# Side-chain swaps in a minibinder for a clan AA aspartic protease

The binder covers a mixed surface on a clan AA aspartic protease from Chitinophagales, where hydrophobic side chains from a helix and nearby loops lie between acidic patches. The target sequence may represent just one domain of the protein.

Target: MGTIKAEIELVNPYDLVLQDEGKKKSEEVRKMKITALVDTGAYMLCINHSINKQLGLRHIGYQNAELGDGSVTTIEVVGPVTINFKNRNTACRALVLPGNAQPLLGSIPMEDLDVVLQPLKQTIDINPDHPIIAQTILK

Starting 88-residue minibinder: MSLFERRRRRFLRKAGNLLFIYVLVRGKDISEETLRKYAEKIEKAKTLDELLAIGKELAKEVLPDLPEEIRKKLEGAFERIKRAVERQ

Here is the predicted structure of the unmutated complex.
Amino acid sequence: MGTIKAEIELVNPYDLVLQDEGKKKSEEVRKMKITALVDTGAYMLCINHSINKQLGLRHIGYQNAELGDGSVTTIEVVGPVTINFKNRNTACRALVLPGNAQPLLGSIPMEDLDVVLQPLKQTIDINPDHPIIAQTILK
Amino acid sequence: MSLFERRRRRFLRKAGNLLFIYVLVRGKDISEETLRKYAEKIEKAKTLDELLAIGKELAKEVLPDLPEEIRKKLEGAFERIKRAVERQ
Repeated sequence: MGTIKAEIELVNPYDLVLQDEGKKKSEEVRKMKITALVDTGAYMLCINHSINKQLGLRHIGYQNAELGDGSVTTIEVVGPVTINFKNRNTACRALVLPGNAQPLLGSIPMEDLDVVLQPLKQTIDINPDHPIIAQTILK
Repeated sequence: MSLFERRRRRFLRKAGNLLFIYVLVRGKDISEETLRKYAEKIEKAKTLDELLAIGKELAKEVLPDLPEEIRKKLEGAFERIKRAVERQ
């Protein structure tokens, strides 16, 4: 089975709330489009330091992560961050991977976005059984 | 996991994150006493309608001065989250 990548948009949700309340212009909302590797073995959205800095996400804390060699490292947790994918929207926490690591789209945000994987096509798409979904205020 | 348990988890995560964003934008915090009180209510809820009602109650308690227009938008978002998870 080959690699599945997702084109998603990340948005600073505090900027979105301020925009919705008339306190921030749309061009001032921090956002960026990224390509994330779909990783069903990860739970979280994972971003890198560059993305975190550009979006200005809030520090939440740290969590330990076990690396492939069994060692444990401490990973920064930030957010929430808004994810837009097609007609889906959600907010989630993110882990900040060191350097310019490949962003990962884990199982929790995929569940919240209500998407399905199509391994033979190497694609990710909205669940076709739910073509229309209610949007949050922070679309 | 049952269909309801999956929907419950999704609703709590989505609505909780949204409420948390509104709280933080206003420089507020949620006391540990309030968190414990609402965790008990949430644990007893048996329907998404009950969870929706709890979410609105919590929002009113932690954001008492929220302008009515903005409160209606937040509550509407909770309702849309409920409908979204019900279709999953």

Binder helix 1 lies across the target's Pro13, Tyr14, Val17 and Pro80 and forms salt bridges with Glu21, Glu111 and Asp112. Helix 4 reaches the target's tail around Ile137. All structures and binding effects here are computed, not measured. Each variant is made from, and compared with, the best design so far, and every swap is in the binder.

## Arg36Gln

Arg36, in helix 2, has no steady target contact. Predicted affinity after the swap is about the same. Gln36 also finds no partner, while binder Arg80 loses its hydrogen bond to the target's Gln135 backbone. The swap is not kept.

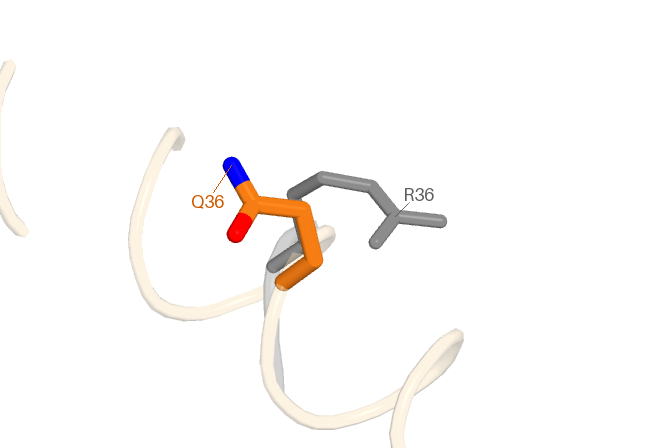
Arg36Gln, with the old side chain gray and the new one orange; target residues, blue in these close-ups, are too distant to appear. These views use one predicted model apiece and draw its polar contacts as dashes; the text goes by what most predictions agree on, which may be fewer bonds.

## Ile70Leu

Ile70, in helix 4, rests against the target's Glu21. The binder bearing leucine is predicted to fall far behind the starting design. No reliable pose emerges. The two side chains are isomers, so branching may matter here, although the contacts do not show how.

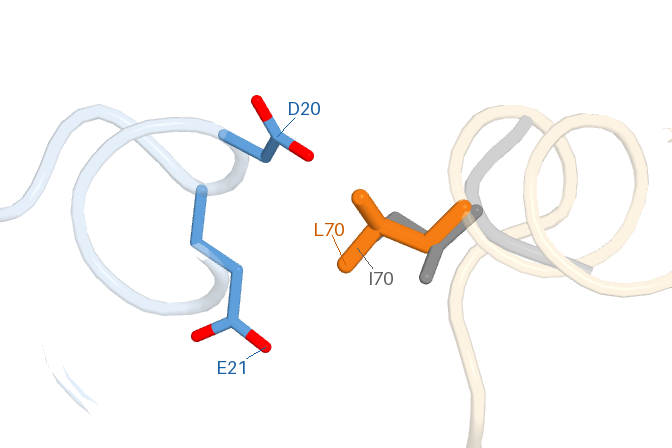
Ile70Leu beside the target's Asp20 and Glu21.

## Arg26Tyr

Arg26, in helix 1, forms a salt bridge with the target's Glu21. According to the prediction, tyrosine makes the binder worse at holding the target. The ring only grazes Val17 and Glu21, and the missing positive charge is the likely cost.

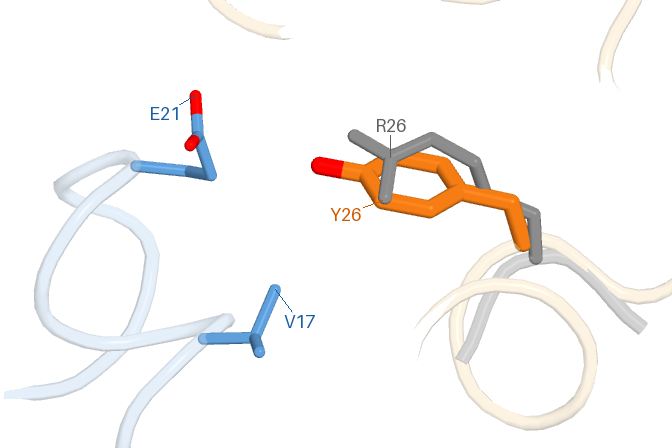
Arg26Tyr near the target's Val17 and Glu21.

## Lys73Glu

Lys73, in helix 4, pairs with the target's Asp20 and leans on Ile137. Modelled affinity after the swap is reduced. The binder's placement becomes uncertain, plausibly because charge reversal turns attraction to Asp20 into repulsion.

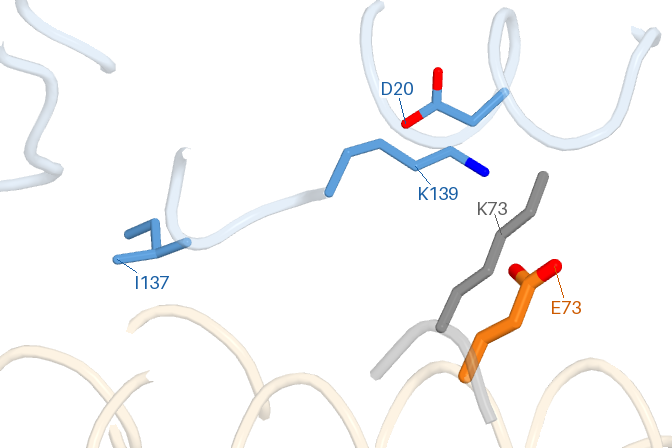
Lys73Glu with the target's Asp20, Ile137 and Lys139.

## Gln88Glu

Gln88, the binder's terminal residue, lies against the target's Asp114. The glutamate variant is predicted to underperform the starting design by a wide margin. It has no dependable pose. The shape hardly changes, which points to the added negative charge beside an acidic patch.

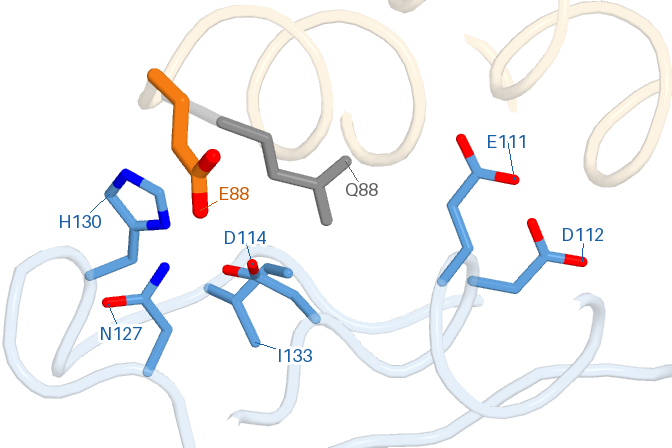
Gln88Glu laid onto the earlier pose, near the target's Glu111, Asp112 and Asp114.

## Phe4Glu

Phe4, early in helix 1, makes no lasting contact with the target. In the prediction, glutamate makes the binder better at holding it, and this becomes the best design so far. Glu4 has no steady contact either, so the interface offers no explanation. An acidic residue near a helix's amino terminus may stabilize the helix itself.

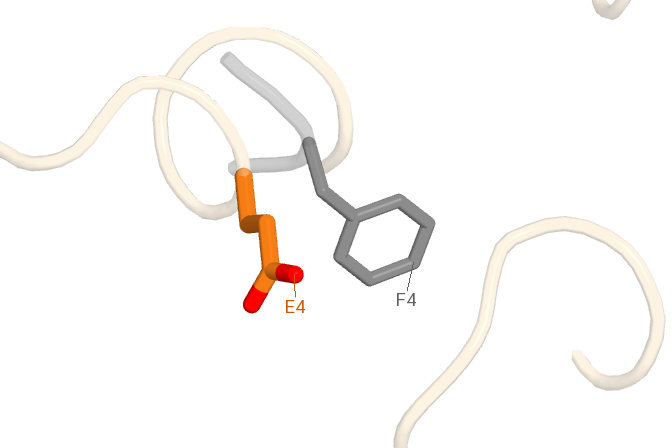
Phe4Glu, with no target residue close enough to draw.

## Tyr22Arg

In the Phe4Glu design, Tyr22 of helix 1 just brushes the target's Glu21. Computed affinity drops with arginine. Arg22 settles against Val17 without forming a salt bridge, and binder Ile81 leaves the target's Thr136. A charged group may suit this partly hydrophobic spot poorly.

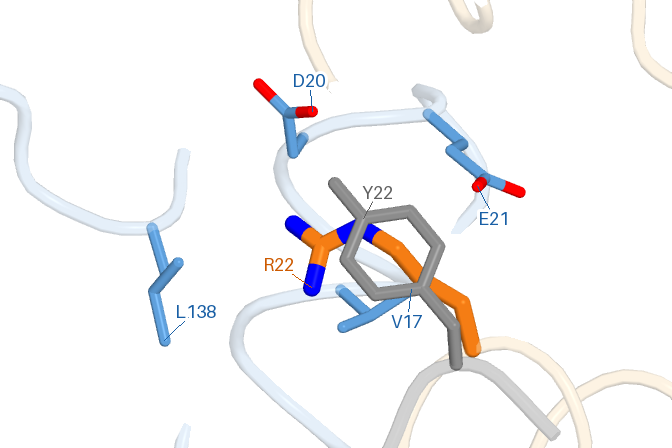
Tyr22Arg among the target's Val17, Asp20, Glu21 and Leu138.

## Arg10Gly

Arg10, in helix 1, lies along the target's Glu111 and forms a salt bridge with it. The binder bearing glycine is expected to do far worse than the best design so far. The model cannot place it with confidence. Glycine removes the charge and tends to loosen helices, and both effects may contribute.

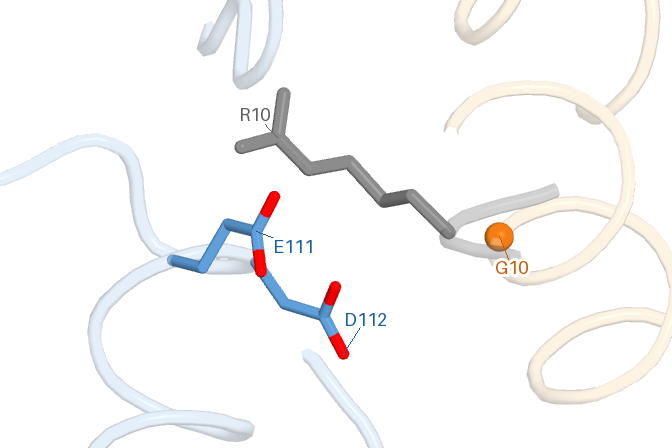
Arg10Gly opposite the target's Glu111 and Asp112.

## Ile21Val

Ile21, in helix 1, sits against the target's Pro13, Tyr14 and Pro80. The prediction is that valine improves the binder's hold, and the swap joins Phe4Glu.

Val21 keeps those partners, but the pose shifts. Binder Lys14 moves from the target's Asp112 to Thr90, Asn17 packs against Ala91, Ile70 leaves Glu21, and Glu32 in helix 2 reaches Gly61. Having one methylene less may let the binder settle at a more favorable angle.

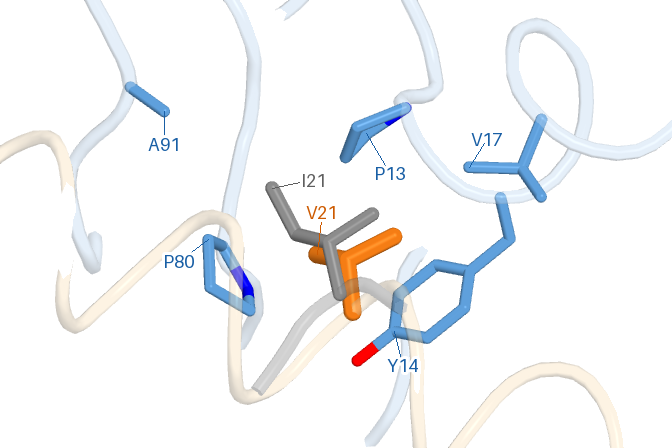
Ile21Val with the target's Pro13, Tyr14, Val17 and Pro80.

## Ala84Gly

Ala84, in helix 4, now touches the target's Ile137. Predicted affinity after the swap is greatly reduced. Gly84 loses the contact and the pose moves, with binder Lys14 returning to Asp112 and helix 2 losing contacts at Ile60 and Gly61. Alanine's methyl group probably supports both packing and helix stability.

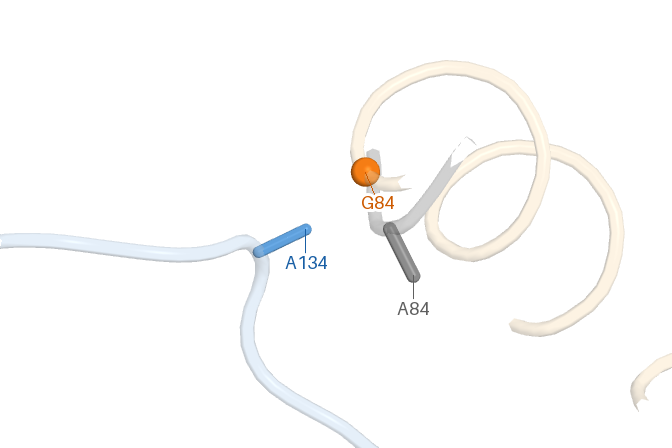
Ala84Gly near the target's Ala134, with the old binder laid onto the new pose.

## Arg6Ser

Arg6, in helix 1, forms a salt bridge with the target's Glu111. The serine variant is predicted to trail the best design so far. Ser6 hydrogen-bonds to Glu111, but the pose shifts: binder Lys14 again trades Thr90 for Asp112, and Leu24 loses its backbone hydrogen bond to the target's Arg58. A short, neutral side chain may steer the helix less well.

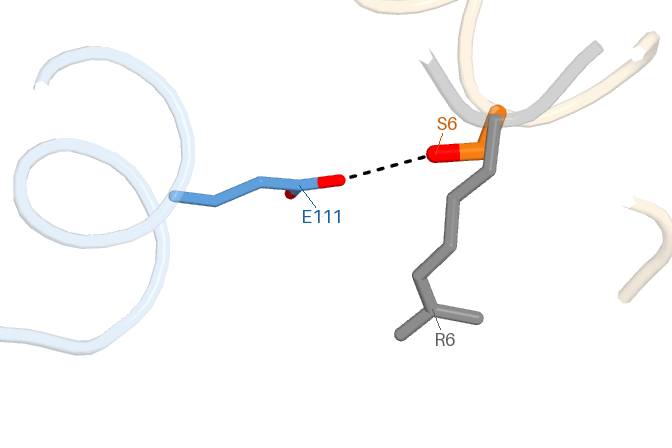
Arg6Ser facing the target's Glu111.

## Arg10Tyr and Tyr22Trp

In helix 1, Arg10 touches the target's Glu111 and hydrogen-bonds to its backbone, while Tyr22 rests on Val17 and Leu138. According to the prediction, the pair makes the binder far worse at holding the target. No trustworthy pose results. Losing Arg10 would fit the glycine result, but tryptophan's bulk could also be responsible.

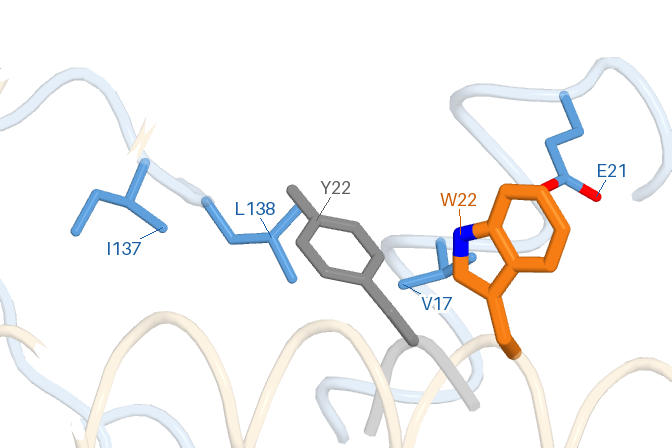
Tyr22Trp laid onto the earlier pose, near the target's Val17, Glu21, Ile137 and Leu138.

## Arg36Gln and Lys82Val

Arg36 now skims the target's Ile60, while Lys82, in helix 4, has no steady partner. Modelled affinity after the two swaps is improved, and both are carried forward.

Gln36 packs against Ile60 and Gly61, binder Glu32 gains a hydrogen bond to His59, and Val82 stays out of contact. The shorter glutamine may fit better now that helix 2 meets the target. It was tested alone only before the pose shifted, however, so neither swap can take the credit.

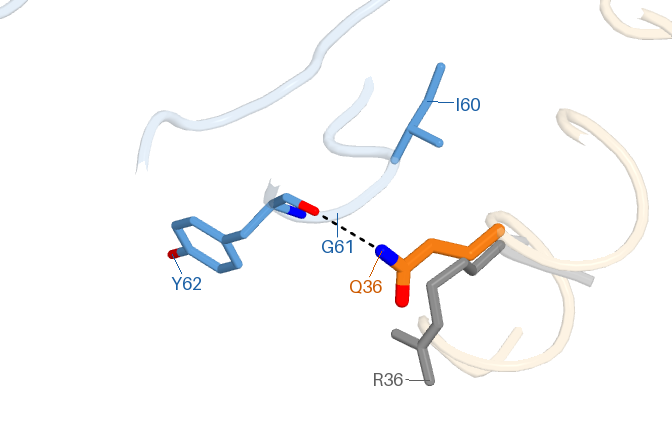
Arg36Gln beside the target's Ile60, Gly61 and Tyr62.

## Leu35Lys

Leu35, in helix 2, packs against the target's Ile60. The binder bearing lysine is predicted to lag far behind the best design so far. Its pose is unresolved. Lysine probably spoils a hydrophobic contact while bringing positive charge near the target's Arg58.

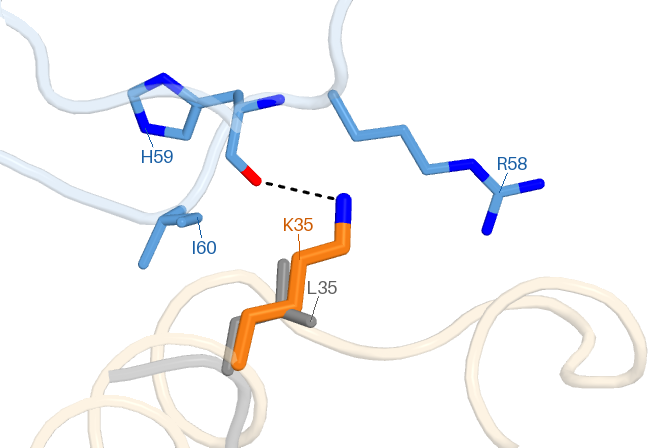
Leu35Lys with the target's Arg58, His59 and Ile60.

## Leu48Thr

Leu48, in helix 3, has no steady contact with the target. By the prediction, threonine gives the binder a better hold, and the swap is kept.

Thr48 makes no contact either, so any effect is presumably indirect. Binder Ile81 gains the target's Ile137, and Gln88 touches Thr136 and hydrogen-bonds to the Ala134 backbone. Arg6 loses its salt bridge, suggesting that this pairing is dispensable.

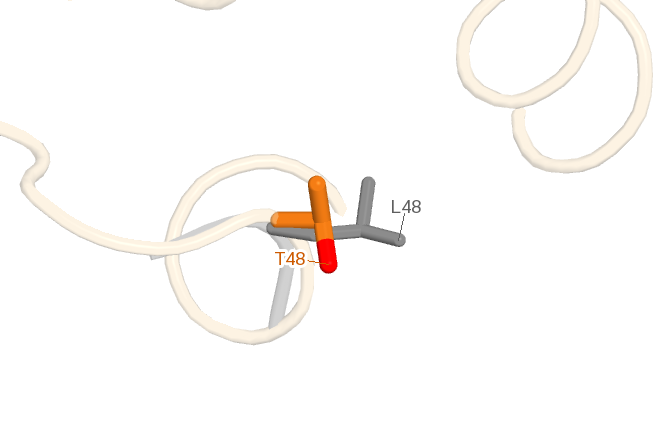
Leu48Thr, with no target residue within drawing range.

## Arg26Tyr and Thr34Ile

Arg26 still pairs with the target's Glu21, and Thr34, in helix 2, has no steady contact. Computed affinity after these swaps is reduced. Tyr26 hydrogen-bonds to Glu21, Ile34 finds no partner, and binder Gln88 leaves Thr136. Together with the earlier Arg26Tyr variant, this suggests that a neutral hydrogen bond cannot replace the salt bridge, though Thr34Ile may contribute.

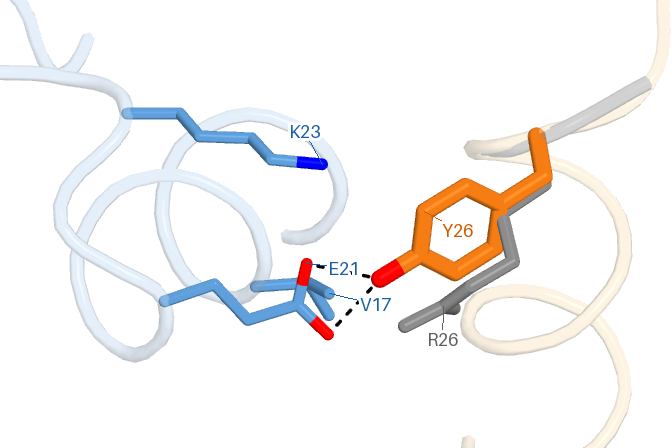
Arg26Tyr with the target's Val17, Glu21 and Lys23.

## Val21Met and Ala39Tyr

Val21 contacts the target's Pro13, Tyr14 and Pro80, while Ala39, in helix 2, touches Arg93. The binder bearing both swaps is predicted to perform far below the best design so far.

Met21 keeps its partners and Tyr39 adds Ile60, but binder Glu32, Leu35 and Gln36 lose their packing against Tyr62, Arg58 and Ile60, respectively. Extra bulk at either position may pry helix 2 away.

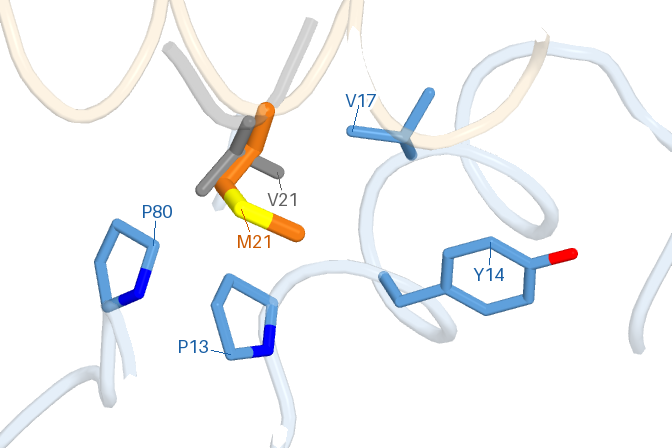
Val21Met among the target's Pro13, Tyr14, Val17 and Pro80.

## The resulting design

The best design overall carries Phe4Glu, Ile21Val, Arg36Gln, Leu48Thr and Lys82Val. It is predicted to bind far better than the starting design, with a confidently modelled interface.

Final sequence: MSLEERRRRRFLRKAGNLLFVYVLVRGKDISEETLQKYAEKIEKAKTTDELLAIGKELAKEVLPDLPEEIRKKLEGAFERIVRAVERQ

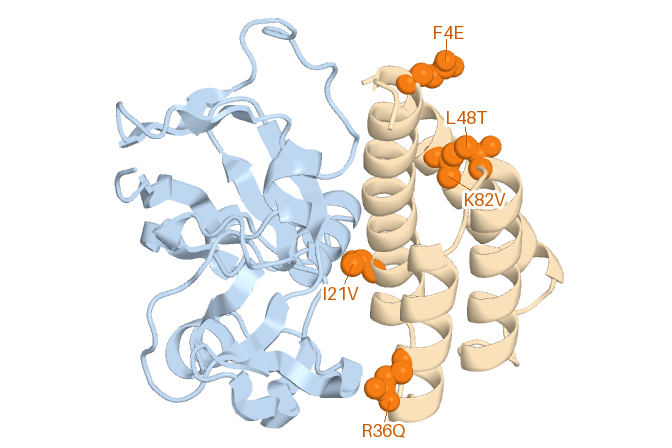
The final complex, with the target pale blue, the binder pale orange and the changed side chains as orange spheres.

## What this target wants from a binder

The predictions favor a helix with a hydrophobic center and positively charged flanks. Compact Val21 meets the target's Pro13, Tyr14 and Pro80, supported by binder Leu18, Phe20, Tyr22 and Val25. Arg10 and Arg13 engage the target's Glu111, Asp112 and Asp114, while Arg26 pairs with Glu21.

Helix 2 extends the modelled interface along target residues 58 to 62, using hydrophobic Leu35 and polar Glu32 and Gln36. Small Ala39 and acidic Glu43 meet the target's Arg93. On the target's tail, binder Ile81 and neutral Gln88 supply packing and a backbone hydrogen bond.

The predictions disfavor glycine at binder positions 10 and 84, negative charge at 73 and 88, positive charge at 22 and 35, tyrosine at 26, serine at 6, leucine at 70, and enlarging 21 and 39 together. They also favor polar residues at 4 and 48, a reminder that positions outside the interface deserve attention too.